# Designing a minibinder against bacterial cytidine deaminase

Target, bacterial cytidine deaminase: MDDRMLIEQAEKAREAAYAPYSQYAVGAAVLTSGGKIFTGCNIENASYPAGCCAERTAIFKAVSEGERKICRLALVAAPVQEALPSAAYPVPCGICLQVLSEFAAPELRVLLARDRDDYRDCSLQELLPCRFTAQHLAD

Starting minibinder: GKVRVLRKILEMMEETAKLAEENPDDPIKNQAYLSNVENLGWNFLEYVMKFYGPDSEFYKEILPYVYGHPSLGDIEELMKLHEKYKNQ

All structures and binding outcomes here are computed predictions, and none has been measured.

## p.Met12Phe

The first variant changes Met12, in the binder's first helix. The starting design cannot be placed reliably on the target, so this methionine has no known partners. With p.Met12Phe, the complex is predicted to be more stable, and the variant becomes the running best.

Phe12 rests against the target's Cys130, Arg131, Phe132 and His136. A broad, rigid ring probably gives this partly aromatic patch a good surface to settle on.

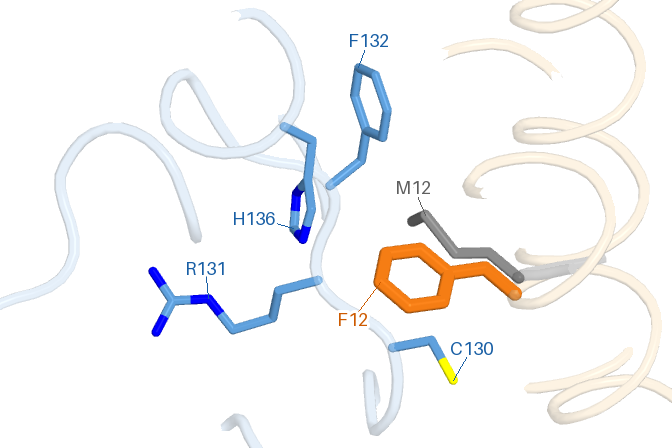
The p.Met12Phe site beside target Cys130, Arg131, Phe132 and His136, with the old side chain gray, the new one orange and target residues blue. In every panel, a dashed line is a polar contact in that particular model; the discussion ignores those that don't recur across predictions.

## p.Tyr33Val/p.Asn36Phe

In the binder's second helix, Tyr33 hydrogen-bonds to the backbone of target Glu126 and lies against Leu127 and Pro129, while Asn36 meets the target's Leu128. For this variant, predicted affinity declines sharply, and both mutations are dropped.

The binder no longer finds a dependable position. Valine cannot make tyrosine's hydrogen bond, and phenylalanine may be too large for position 36, but either could be responsible.

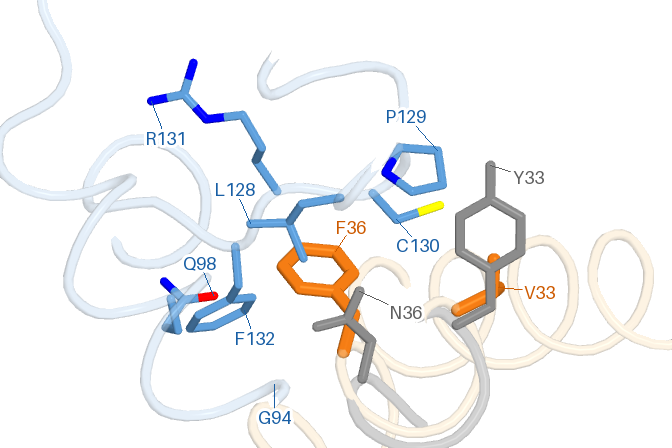
The p.Tyr33Val/p.Asn36Phe variant laid onto the earlier pose, near target Gly94, Gln98 and Leu128 through Phe132.

## p.Tyr47Lys

Further along the second helix, Tyr47 leans on the target's Phe132 and Leu137. Following p.Tyr47Lys, the modeled complex is more stable, and lysine joins the running best.

Lys47 only grazes Leu137, so the contacts do not explain the gain. Perhaps a flexible, charged side chain suits this edge of the interface better than a bulky ring.

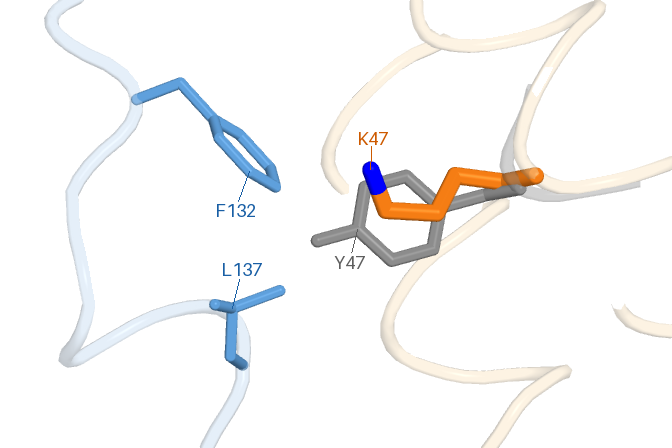
The p.Tyr47Lys site with target Phe132 and Leu137.

## p.Arg4Phe/p.Tyr33Phe

Binder Arg4, early in the first helix, brushes the target's Ala138 and Asp139, and Tyr33 holds its hydrogen bond to the Glu126 backbone. When both become phenylalanine, the modeled complex is strongly destabilized. The running best is unchanged.

Phe33 still lies against Leu127 and Pro129 but lacks the hydroxyl for the hydrogen bond. Phe4 skims His136 and Ala138 and offers no positive charge to Asp139. Both polar losses are plausible causes.

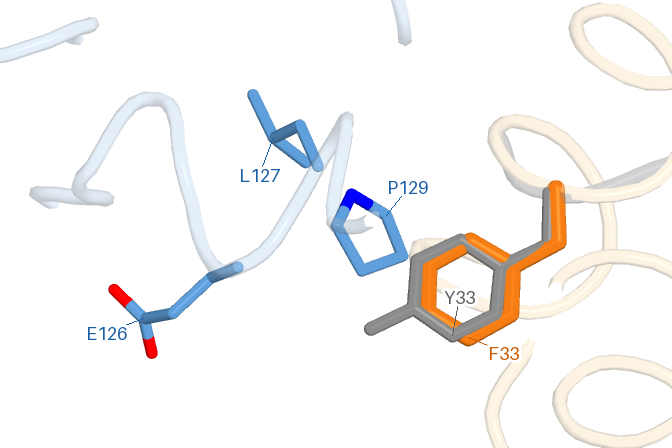
The p.Tyr33Phe site with target Glu126, Leu127 and Pro129.

## p.Gln31Tyr/p.Asn39Glu

In the second helix, binder Gln31 contacts target Val91, and Asn39 contacts Gly94 and Ile95 at the start of a target helix. Taken together, these mutations send predicted binding upward, and both enter the running best.

Each keeps its old partners and reaches further, Tyr31 to Cys93 and Glu39 to Gln98. The ring may cover more of the nonpolar loop, and glutamate's negative charge may suit the partially positive start of the helix. Their shares of the gain cannot be separated.

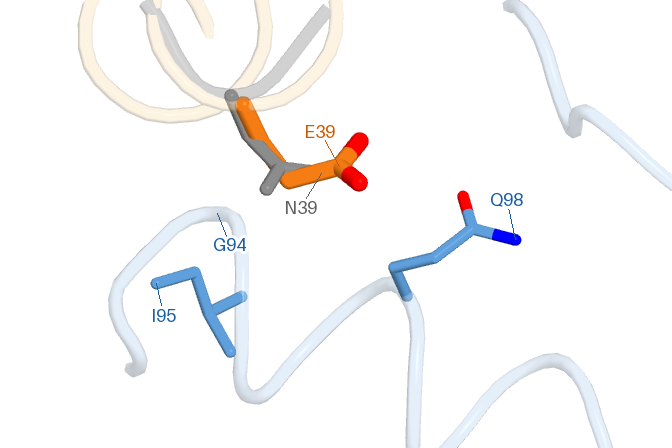
The p.Asn39Glu site with target Gly94, Ile95 and Gln98.

## p.Arg4Pro/p.Tyr33Glu

In the running best, binder Arg4 now forms a salt bridge with target Asp139, and Tyr33 keeps its hold on Glu126, Leu127 and Pro129. Introduce p.Arg4Pro/p.Tyr33Glu and what you get is a steep decline in predicted binding. Neither mutation is kept.

No reliable binding arrangement emerges. Proline removes the salt bridge and may disturb the helix, while glutamate puts a charge where a ring covered nonpolar side chains.

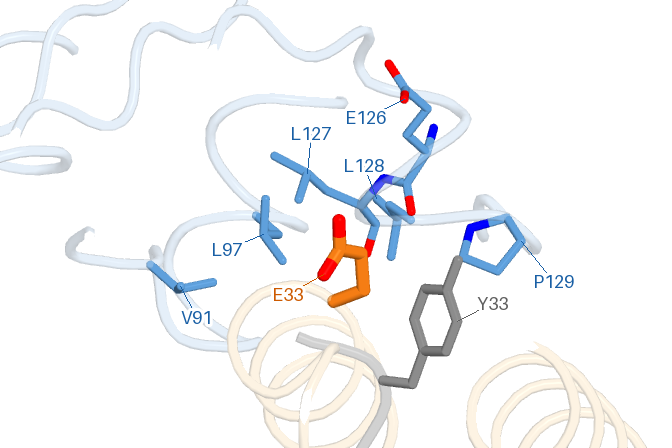
The p.Tyr33Glu mutation laid onto the earlier pose, near target Val91, Leu97 and Glu126 through Pro129.

## p.Asn36Ala/p.Glu39Asp

Binder Asn36 sits against target Leu128, and Glu39, a turn away, meets Gly94, Ile95 and Gln98. If the binder acquires both mutations, the complex is expected to be far less stable, so the running best stands.

Its placement on the target becomes uncertain. Aspartate keeps the charge but has less reach and is less comfortable in a helix, and alanine removes a polar group. Either change might matter.

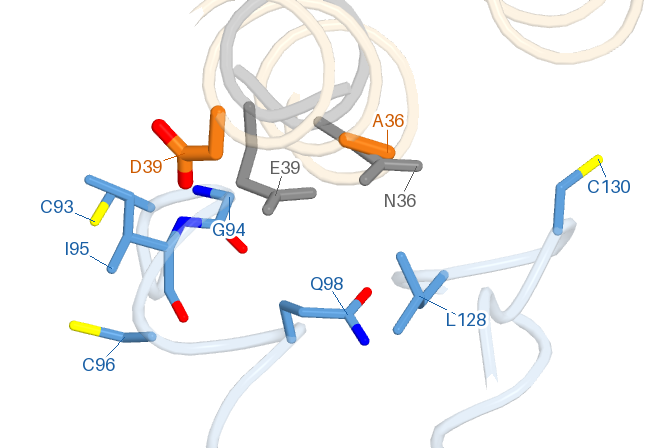
The p.Asn36Ala/p.Glu39Asp variant laid onto the earlier pose, near target Cys93 through Cys96, Gln98, Leu128 and Cys130.

## p.Phe12His

Binder Phe12 covers the target's Cys130, Arg131, Phe132 and His136. For the p.Phe12His variant, computed affinity falls a long way, and phenylalanine stays.

The binder again lacks a trustworthy docking position. Histidine is aromatic too, but smaller and much more polar, which suggests that this patch needs a hydrophobic partner and that a ring alone is not enough.

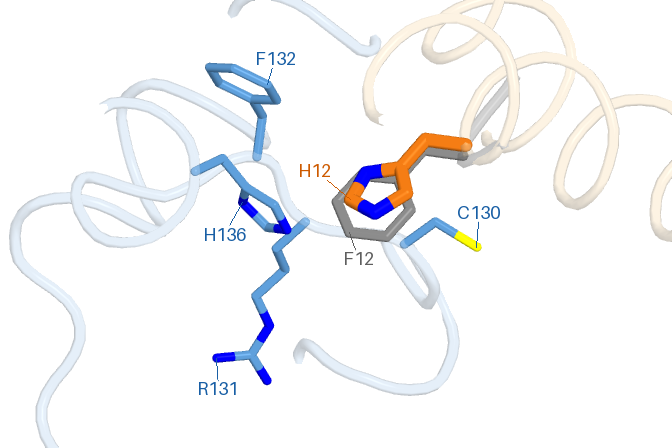
The p.Phe12His site with target Cys130, Arg131, Phe132 and His136.

## p.Val5Gln

Val5, in the binder's first helix, makes glancing contact with target Phe132, His136 and Leu137. Following p.Val5Gln, the complex is predicted to be much less stable, and the mutation is discarded.

Gln5 nevertheless lies against Leu137 and hydrogen-bonds to its backbone, and binder Lys47 gains contact with Phe132. These additions do not account for the loss. Burying a polar amide among nonpolar groups may cost more than the new bond returns.

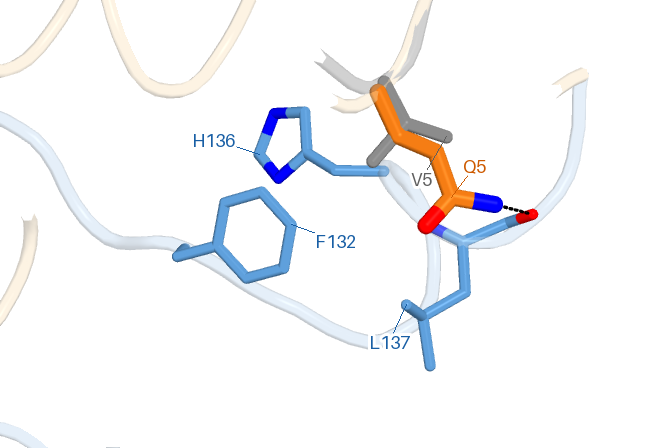
The p.Val5Gln site with target Phe132, His136 and Leu137.

## p.Ser35Thr

Binder Ser35, in the second helix, nestles against target Cys93 and hydrogen-bonds to the backbone of Gly94. When threonine takes its place, the modeled complex is destabilized, so serine remains.

Thr35 preserves both interactions, but elsewhere binder Ile28 loses target Leu112 and binder Glu39 loses Gly94. The extra methyl group seems to nudge the helix out of a snug fit.

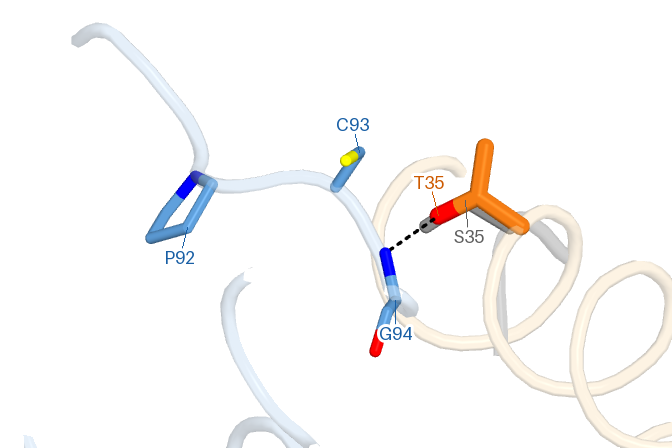
The p.Ser35Thr site with target Pro92, Cys93 and Gly94.

## p.Phe12Met/p.Asn36Ser

This variant restores methionine where binder Phe12 meets Cys130, Arg131, Phe132 and His136, and shortens Asn36, which contacts target Leu128. The predicted direction for binding is downward, and the pair is set aside.

Met12 reaches the same residues as the ring, while Ser36 lightly touches Gly94, Leu128 and Cys130. Given the earlier comparison of methionine and phenylalanine, losing the ring is the likelier cause, though this variant cannot settle it.

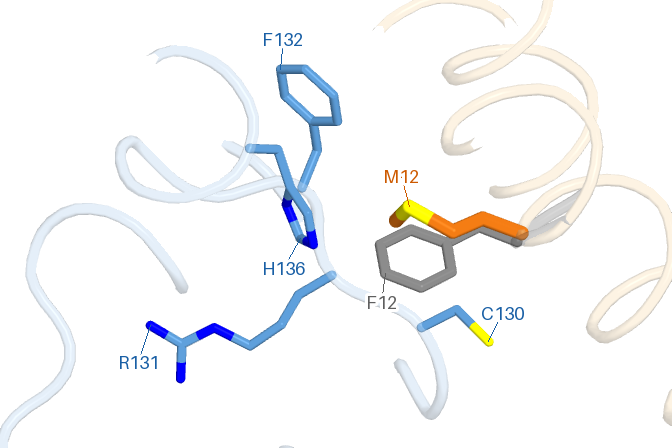
The p.Phe12Met site with target Cys130, Arg131, Phe132 and His136.

## p.Arg4Lys/p.Asn36Ser

Here the same change to binder Asn36, beside target Leu128, accompanies a swap of Arg4, the salt-bridge partner of Asp139. Introduce these two and the prediction is an improvement in binding. This variant becomes the running best.

Lys4 only brushes Asp139, and Ser36 has faint contact with Gly94 and Leu128, so closer contacts are not the explanation. A small polar residue at 36 might let the helix seat more comfortably, but neither mutation is tested alone.

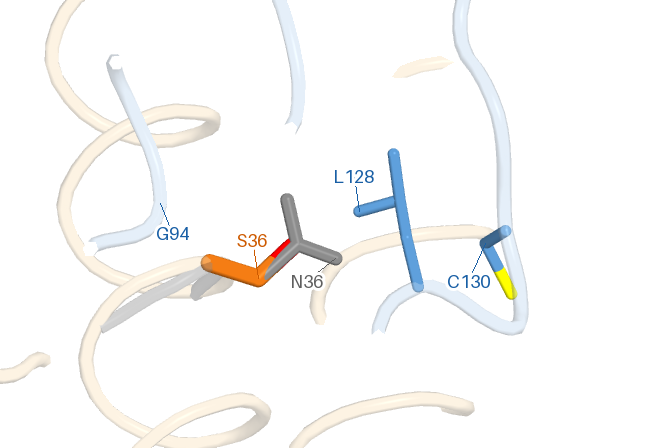
The p.Asn36Ser site with target Gly94, Leu128 and Cys130.

## p.Asn43Ser

Asn43, in the binder's second helix, just reaches the target's Phe132. Assuming the binder acquires p.Asn43Ser, the complex is expected to be far less stable. Asparagine is retained.

Ser43 has no lasting contact with the target. Losing so light a touch hardly explains so large a drop, and asparagine may have a structural role that the contacts do not reveal.

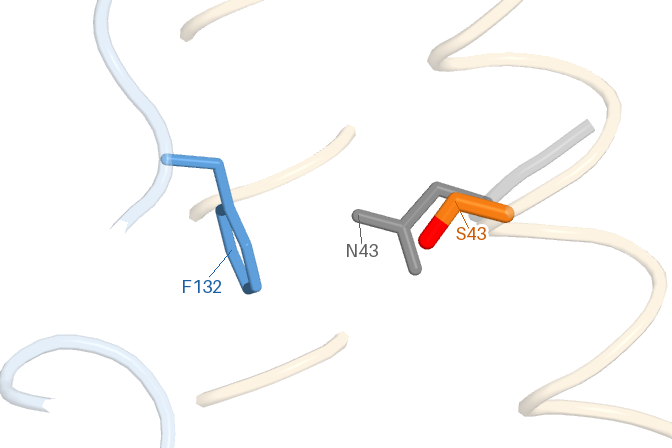
The p.Asn43Ser site with target Phe132.

## p.Lys4Arg/p.Ile9Leu

In the first helix, binder Lys4 grazes target Asp139 and Ile9 presses against Phe132. For this variant, predicted affinity holds roughly steady, and the running best keeps lysine and isoleucine.

Arg4 and Leu9 make the same contacts as the residues they replace. Both swaps conserve side-chain character and appear tolerated, although opposing effects could cancel.

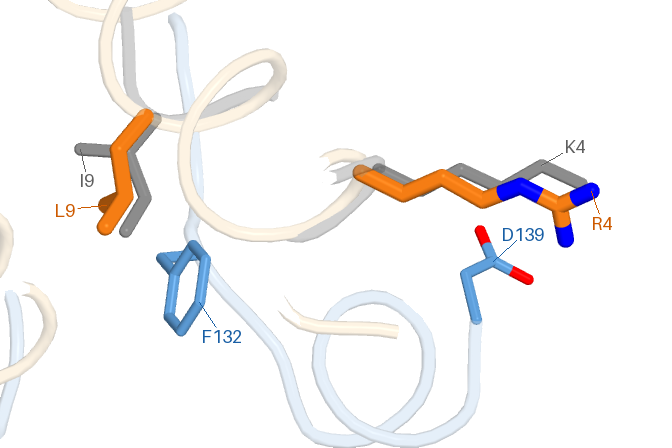
The p.Lys4Arg/p.Ile9Leu sites with target Phe132 and Asp139.

## p.Trp42Glu

Binder Trp42, in the second helix, has no consistent partner on the target. Following p.Trp42Glu, the modeled complex is about equally stable, and the mutation is not carried forward.

Glu42 makes only passing contact with target Ile95. Tolerance of such a drastic change suggests that this position lies at the margin of the interface.

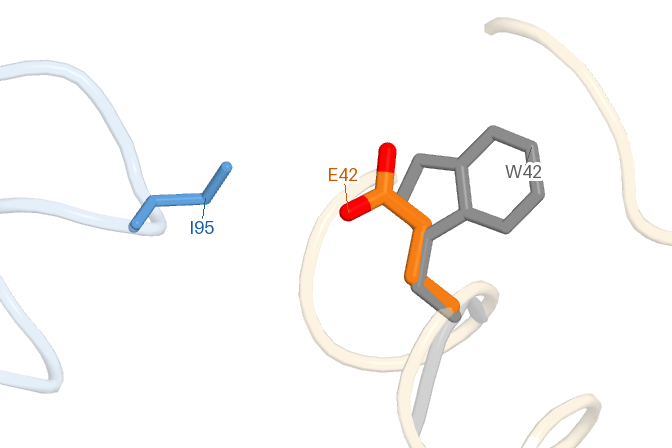
The p.Trp42Glu site with target Ile95.

## p.Glu57Pro

Glu57, in the binder's third helix, makes no sustained contact with the target. When proline is modeled there, the complex is essentially unaffected, and the running best stays as it is.

Pro57 also stays clear of the target, so any local effect on the helix probably does not reach the interface.

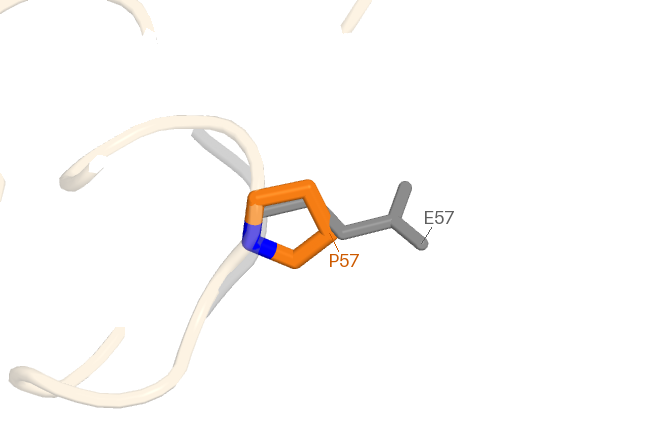
The p.Glu57Pro site, with no target residue close enough to be drawn.

## The final design

The overall best carries p.Arg4Lys/p.Met12Phe/p.Gln31Tyr/p.Asn36Ser/p.Asn39Glu/p.Tyr47Lys. It is predicted to bind far better than the starting design, with a confidently modeled interface.

Final sequence: GKVKVLRKILEFMEETAKLAEENPDDPIKNYAYLSSVEELGWNFLEKVMKFYGPDSEFYKEILPYVYGHPSLGDIEELMKLHEKYKNQ

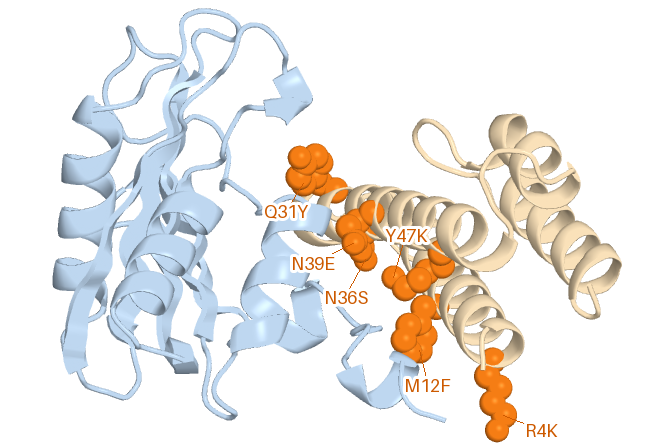
The whole final complex, with the target pale blue, the binder pale orange and side chains that differ from the start shown as orange spheres.

## What this target wants from a binder

The predictions favor two helices that together cover the target's Tyr89 to Gln98 stretch and its tail from Glu126 onward. On the binder's first helix, the clearest preference is for a hydrophobic ring at 12, with phenylalanine beating methionine and histidine. Beside it, isoleucine or probably leucine at 9 covers target Phe132, and valine is favored over glutamine at 5. Binder Lys8, Glu15 and Leu19 extend this face across His136, Cys130 and Pro129, and the Gly1 backbone hydrogen-bonds to Asp139, though these positions are untested. A positive residue at 4 looks suitable.

On the second helix, the predictions favor a small hydroxyl at 35, where serine bonds to the target's Gly94 backbone and even threonine appears too bulky. Tyr33 offers a ring for Leu127 and Pro129 and a hydroxyl for the Glu126 backbone. Every variant replacing it fares far worse, though always alongside another mutation. Tyr31, Ser36 and Glu39 are favored, each as part of a pair, and the untested Ile28 and Ala32 add nonpolar contact. Asparagine is preferred to serine at 43, and lysine to tyrosine at 47, while the swaps at 42 and 57 make little difference.

The predictions argue against polar replacements at 5 and 12, extra bulk at 35 and probably 36, and giving up Tyr33. They also favor overall fit above any single contact, since a variant can gain a hydrogen bond and still fare much worse.